Changing a minibinder against a VOC domain-containing protein

The target was a VOC domain-containing protein from Xanthomonadaceae.

Target sequence: MMTQAIFHLSFPVRSLVAAKDFYCQLLGATLGRDNGEWADILLFGHQITLHERPSEVLSAEARGVRHFGAILPWEQWQALGLTLVEQGCSFVMQPTIAHPGTENEQGKILLCDPSDNLIEIKAYRNASAAIGRGLGA

Starting binder sequence: MRDFLAEIRLKGETLERTADEEEVFEILEKYPDAIVIVTYYDKDGDDYISWTKTAESFKNVLRNIN

Backbone model:
């Protein structure tokens, strides 16, 4: 018998209220448990725990390359990218398609939450070859 | 001189297509709800399509254009 693990991640935020607004209203996460000091959200089908720990938040420089995110189905990535642009979001990298019209066509979005946590949202036109997703759909 | 084409859209309709970066900045100020779809090549000759709305986001795209 096979069961699918659910990815879990935990990180600090400056303001739990601002973080919940960002993830739920902008990125479409749904709120789970919430005790005012931390809250669970479901984002892209995975659980993230947001901890209100302003002193633990890293600057963009100290954070470095650390990030999280998802590889989305192509159409879902495009729809999210348009929504984020229409909302006037600030991006580290605005929604961008590389190699349009080729077999290597791929999309990337990079943005920060209100606490400088870096989020990468990707898509591949031909995802099975790029990430092996066809093995475990 | 820069090798890009900007398509400026408002509410799903094209307002203008231009290769003039100053015109894009002017239109973004005039139509704050517009978005810009930029087709361009970087210094290595790779091609891209980027979606932008803010002057800051558009400036980021320009930095990648050869």
């Amino acid at each position: 018998m096979m069961t699918q693990a659910i990815f879990h991640l935990s990180f600090p935020v400056r303001s739990l209220v601002a973080a919940k607004d960002f993830y739920c209203q902008l990125l479409g996460a749904t709120l789970g448990r919430d005790n005012g000091e931390w809250a669970d959200i479901l984002l892209f089908g995975h659980q993230i725990t947001l901890h209100e720990r302003p002193s633990e938040v890293l600057s963009a420089e100290a954070r470095g390359v650390r990030h999280f995110g998802a590889i989305l189905p192509w159409e879902q990535w495009q729809a999210l990218g348009l929504t984020l642009v229409e909302q006037g979001c600030s991006f580290v990298m605005q929604p961008t398609i590389a190699h349009p019209g080729t077999e290597n066509e791929q999309g990337k979005i990079l943005l920060c939450d209100p606490s400088d946590n870096l989020i990468e949202i990707k898509a591949y036109r031909n995802a099975s070859a790029a990430i092996g997703r066809g093995l475990g759909a | 001189m820069r090798d890009f084409l900007a398509e400026i859209r408002l509410k799903g309709e094209t307002l203008e297509r231009t290769a003039d970066e100053e015109e894009v900045f002017e239109i973004l100020e005039k139509y704050p709800d517009a978005i810009v779809i930029v087709t361009y090549y970087d210094k290595d000759g790779d091609d891209y399509i980027s979606w932008t709305k803010t002057a800051e986001s558009f400036k980021n795209v320009l930095r990648n254009i050869n």

Every structure here, and every verdict on whether a change helped, hurt or preserved binding, came from computation rather than measurement.

In the first trial, under Y40R, S50A and E56R, interaction with the target was predicted to be strongly disfavoured relative to the starting design. The binder's S50, on its fourth strand, had rested against the target's Q94 and hydrogen-bonded to T96. Alanine has no hydroxyl, and it only grazed that stretch. Both arginines lost the faint contacts of their predecessors, and the binder's Y48 let go of the target's A98. The missing hydrogen bond was a plausible cause, though three changes shared the result.

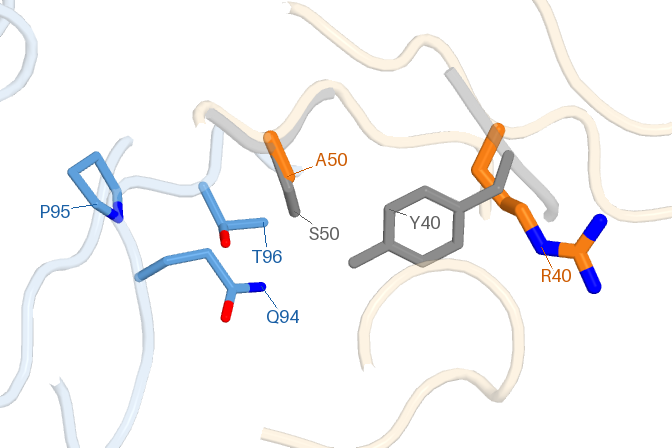
S50A and Y40R are shown near the target's Q94, P95 and T96, with old side chains gray, new ones orange and target residues blue. Each close-up shows one of several predicted models, with close polar atoms joined by dashes; the text follows the consensus of the predictions, so the two can differ.

The second trial went back to the starting design with Y40L, W51M and E56D, and in silico affinity stayed about the same. The binder's W51, also on the fourth strand, had lain against the target's W77, Q78, P95 and I97. Methionine reached the target's helix residues L82 and V85 instead, keeping the backbone hydrogen bond to P95. Positions 40 and 56 lost only glancing contacts. One hydrophobic contact surface seemed able to replace another, but the starting design stayed in place.

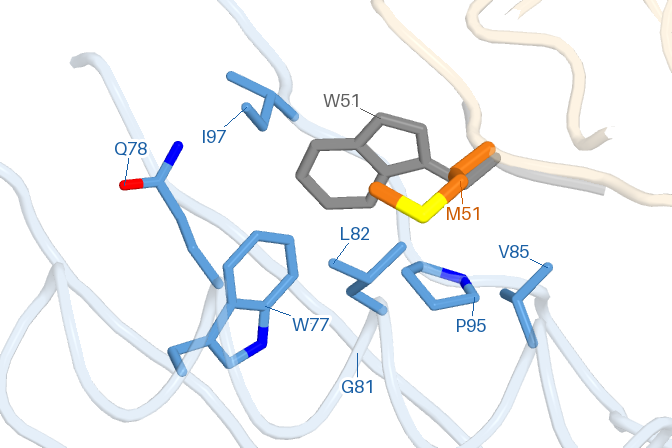
W51M is shown among the target's W77, Q78, L82, V85, P95 and I97.

With K53I, N60Y and V61I present in the third trial, the binder's hold was expected to loosen greatly. K53, in the loop after the fourth strand, had leaned on the target's V85 and E86 and hydrogen-bonded to the E86 backbone, which an isoleucine side chain cannot do. N60 and V61, on the binder's second helix, had been near the target's Q94. The variant could not be placed reliably, so its new contacts were unknown.

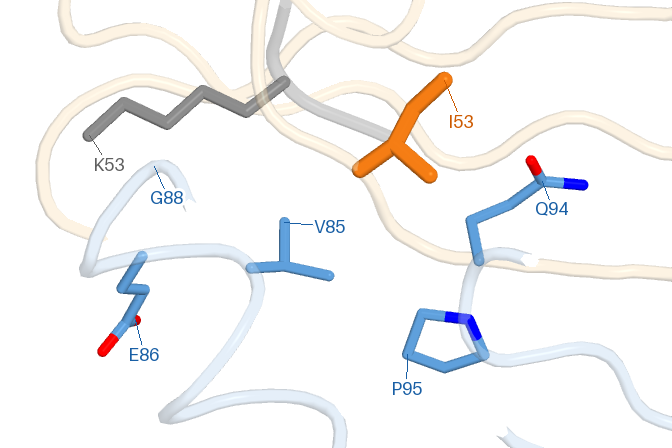
K53I is laid onto the earlier design's pose near the target's V85, E86 and G88.

Under the fourth trial's I49Y, K53R and N60L, the modelled interaction was heavily disfavoured, again without a trustworthy placement. The binder's I49 had paired its backbone with the target's I97 and rested against P100, where a tyrosine ring might not fit. Arginine kept the charge at 53 but altered the reach and shape, and leucine removed a polar group at 60. Any of these could have mattered.

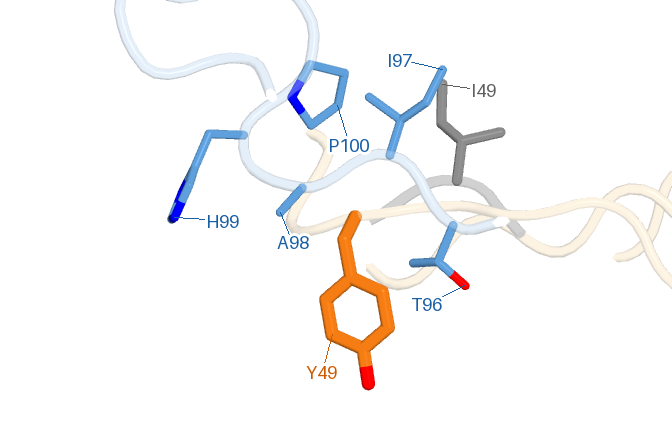
I49Y is laid onto the earlier design's pose beside the target's I97, A98 and P100.

The fifth trial was D47K alone, and in silico it raised affinity. Like the aspartate, the lysine on the binder's fourth strand made a backbone hydrogen bond with the target's H99 and lay against P100. Elsewhere, the binder's W51 lost touch with the target's W77. These contacts did not explain the gain, although reversing the charge may have suited the surroundings. D47K was carried forward in the best design so far.

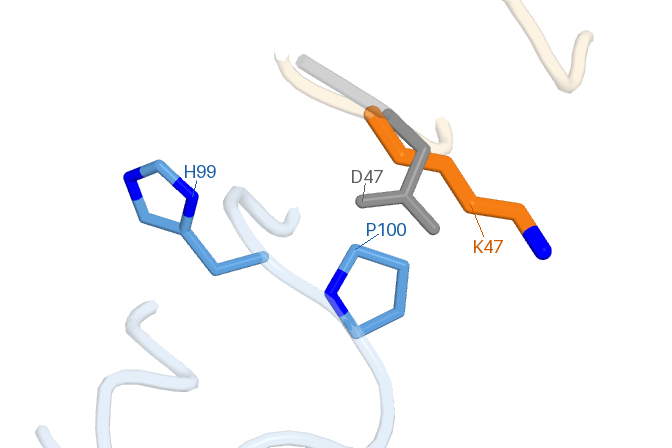
D47K is shown beside the target's H99 and P100.

Given K47W, Y48W and N60Q in the sixth trial, the predicted hold loosened sharply. The binder's W47 kept the contacts with the target's H99 and P100, and W48 still covered T96 and A98. However, Q60 lost the asparagine's light touch on the target, and the binder's D46 came away from H99. Those small losses hardly accounted for the drop. Adjacent bulky rings, or the loss of the lysine, may have contributed.

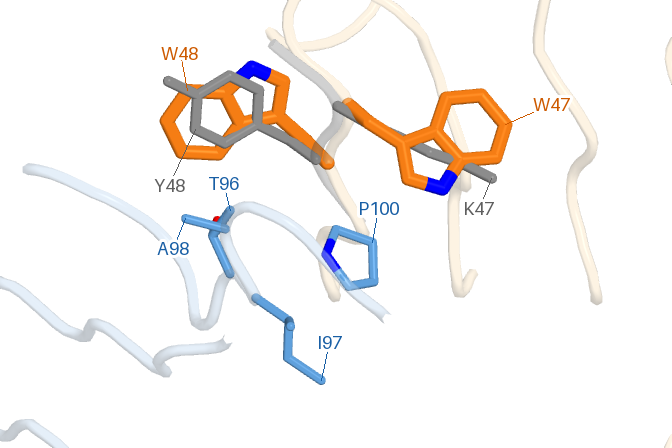
K47W and Y48W are shown along the target's T96, I97, A98 and P100.

Under R2K, the seventh trial, the computed interaction was essentially unaffected. Neither residue, in the loop at the binder's beginning, made lasting contact with the target, and both carry a positive charge. The binder's S50 picked up contact with the target's Q94, to no evident benefit, and the change was not kept.

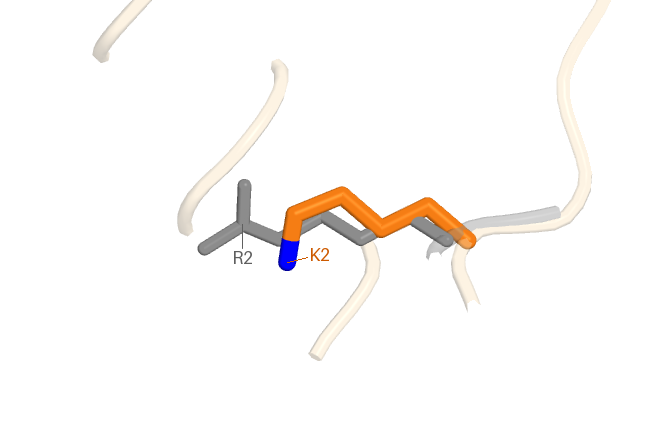
R2K is shown with no target residue close enough to be drawn.

The eighth trial combined Y48I, E56P and S57T, which in silico lowered affinity a great deal. The binder's Y48 had spanned the target's T96 and A98, whereas isoleucine reached only A98. On the second helix, proline lost the glutamate's slight contact with the target's S90, while threonine settled more firmly against Q94. Poorer coverage of the target's strand could have hurt, as could a proline restricting the helix backbone.

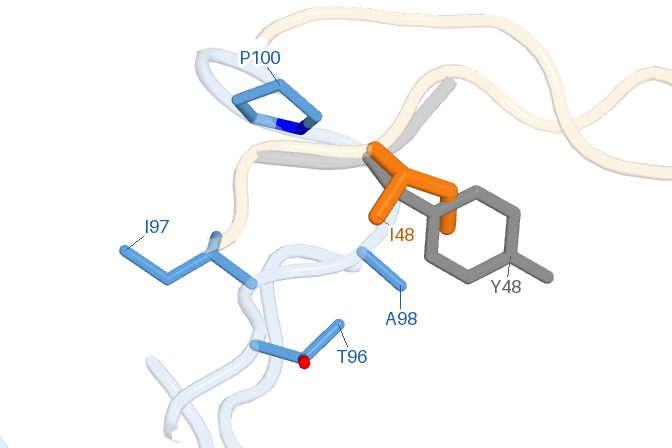
Y48I is shown facing the target's T96, I97 and A98.

With only K53V present, in the ninth trial, the hold was predicted to loosen drastically, and no dependable binding position emerged. Here the loss belonged to a single change. The binder's lysine offered a long chain to lay against the target's V85 and E86 and an amine to bond with the E86 backbone. Short, branched valine presumably could not do either job properly.

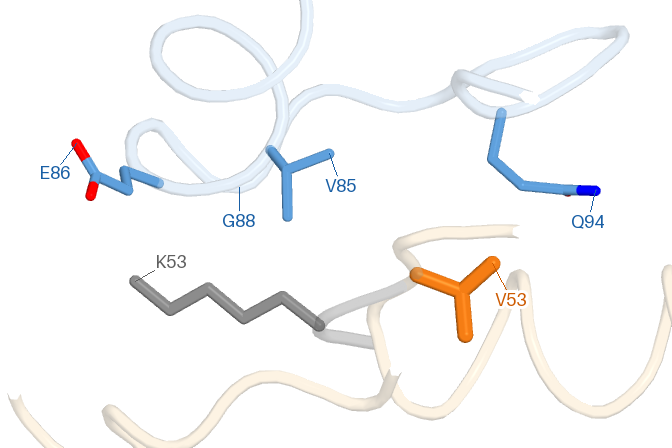
K53V is laid onto the earlier design's pose near the target's V85, E86 and G88.

Under S57A, the tenth trial, the modelled interaction was about unchanged. The serine on the binder's second helix had only brushed the target's F91 and Q94, and alanine still brushed Q94. The binder's W51 regained the target's W77, while V61 lost its contact with Q94. The hydroxyl apparently contributed little in this design, and the change was set aside.

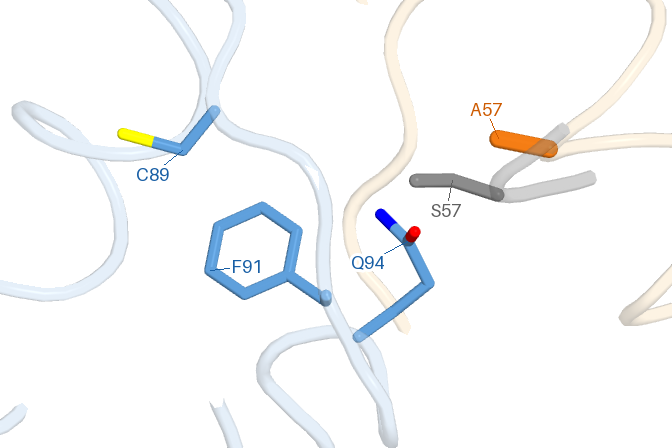
S57A is shown near the target's C89, F91 and Q94.

The eleventh trial brought Y48L, W51M and T52I to the binder's fourth strand, and in silico affinity rose. Leucine covered the target's T96 and A98, as tyrosine had. Methionine exchanged contact with the target's I97 for L82 and V85, preserving the backbone bond to P95. At 52, where threonine had skimmed the target's V85, isoleucine rested against Q94. The binder's S50 and S57 also engaged Q94 more closely, S50 through a hydrogen bond. A snugger fit around Q94 may have helped, but no change could be credited alone. All three joined D47K in the best design so far.

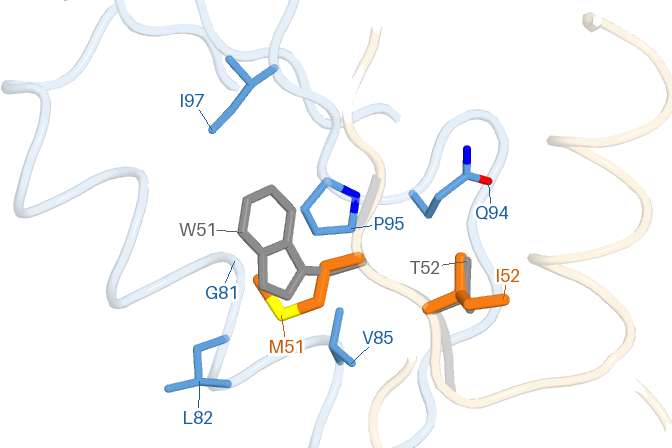
W51M and T52I are shown with the target's L82, V85, Q94, P95 and I97.

With I49A, M51R and V61D present in the twelfth trial, the hold was expected to weaken severely. The binder's A49 lost the backbone pairing with the target's I97 and scarcely reached P100. Arginine left the hydrophobic L82 and V85 for the target's Q94 and T96, and D61 made no lasting contact. The binder shifted, with S50 now pairing with the target's I97 and K47 losing its bond to H99. This suggested that the strand had slipped once its hydrophobic anchors were gone.

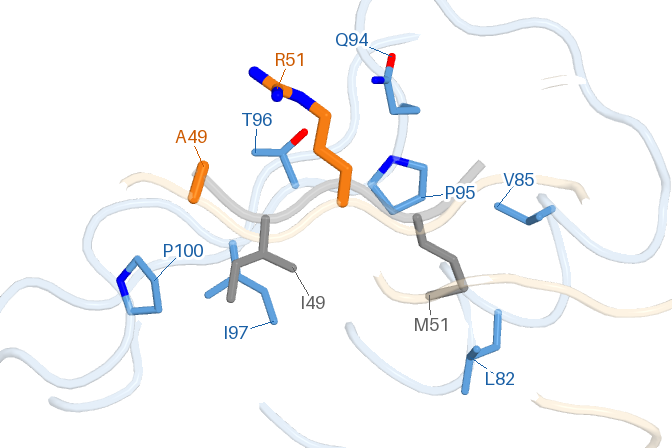
M51R and I49A are shown near the target's L82, V85, Q94, T96, I97 and P100.

Under M51K alone, the thirteenth trial, the predicted interaction was disfavoured. The binder's lysine kept the backbone hydrogen bond to the target's P95 but lost methionine's contacts with L82 and V85. The two side chains are similarly long and flexible, so the likely problem was a charged tip at a hydrophobic patch, which also fitted arginine's departure from that spot.

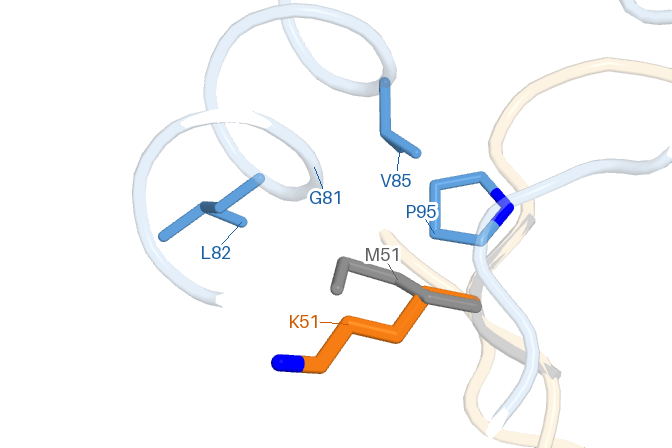
M51K is shown beside the target's L82, V85 and P95.

The fourteenth trial was V61Y, which in silico lowered affinity substantially. Both residues only grazed the target's Q94, and the losses lay elsewhere. The binder's S50 lost its hydrogen bond to Q94, S57 came away from it, and E56 lost a hydrogen bond to the target's S90. The larger ring may have nudged the second helix out of position.

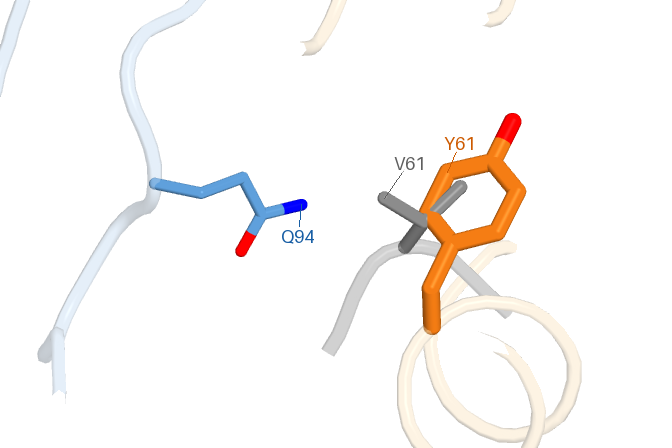
V61Y is shown near the target's Q94.

With K53L present in the fifteenth trial, the modelled hold loosened dramatically. The binder's leucine sat against the target's Q94, giving up V85, E86 and the hydrogen bond. The whole binder moved, so that L48 replaced K47 in pairing with the target's H99, and S50 paired with I97. Lysine's particular reach and bonding tip seemed to help keep the strand in register, something hydrophobic bulk did not achieve.

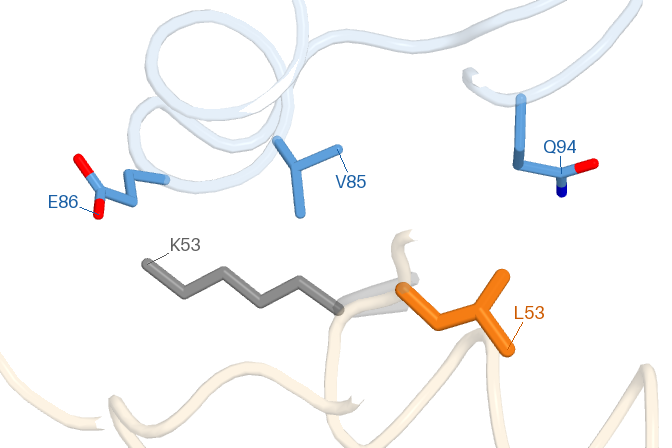
K53L is shown with the target's V85, E86 and Q94.

Under the sixteenth trial's I49L, T54Q and E56R, interaction was predicted to be strongly disfavoured, and the binder's placement became unreliable. Its I49 had lain along the target's I97 and P100, its loop residue T54 had rested on G88, and E56 had bonded to S90. Leucine favours strands less than isoleucine, glutamine is longer than threonine, and arginine reverses glutamate's charge. Their separate effects could not be told apart.

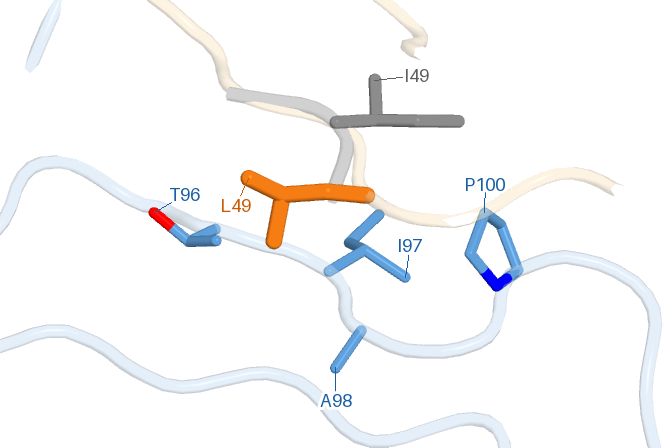
I49L is laid onto the earlier design's pose beside the target's T96, I97 and P100.

The seventeenth trial combined D46G, S50E and E56D, and in silico affinity fell. Glycine lost the aspartate's contact with the target's H99. The binder's E50 still touched the target's Q94 but lacked serine's hydrogen bonds to Q94 and T96. The shorter D56 no longer reached the target's S90, and the binder's N60 lost a bond to the backbone of the target's F91. Some new nonpolar contacts from the binder's I35 and M51 apparently did not compensate.

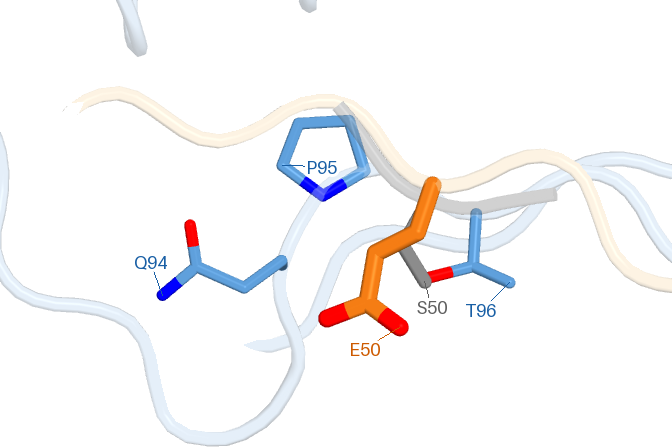
S50E is shown beside the target's Q94, P95 and T96.

The overall best was therefore the design from the eleventh trial, carrying D47K, Y48L, W51M and T52I. It was predicted to bind far better than the starting design, with a confidently modelled interface.

Final binder sequence: MRDFLAEIRLKGETLERTADEEEVFEILEKYPDAIVIVTYYDKDGDKLISMIKTAESFKNVLRNIN

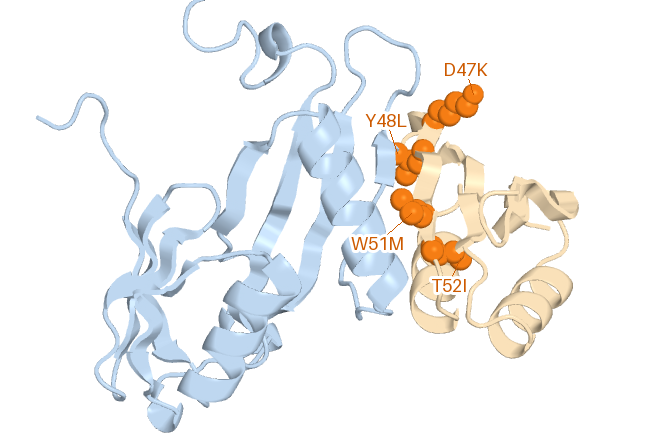
The whole final complex is shown with the target pale blue, the binder pale orange and the side chains that differ from the start as orange spheres.

So what did this target want? The predictions favoured a binder strand running along the target's P95 to H99, held by backbone hydrogen bonds from binder positions 47, 49 and 51. On that strand they preferred lysine to aspartate at 47, and hydrophobic methionine or tryptophan to a charged residue at 51, where methionine met the target's L82 and V85. The best combination also had leucine at 48 over the target's T96 and A98, isoleucine at 49 against P100, a small hydrogen-bonding serine at 50 between Q94 and T96, and isoleucine at 52 against Q94. The evidence for those four came only from grouped changes.

Beyond the strand, the predictions favoured keeping the binder's K53 against the target's V85 and E86, and a compact valine at 61. On the second helix, the binder's E56 and N60 supplied hydrogen bonds to the target's S90, F91 and Q94, while position 57 tolerated alanine in an earlier design. The clearest things to avoid were an aliphatic replacement at 53, a positive charge at 51 and a bulky ring at 61.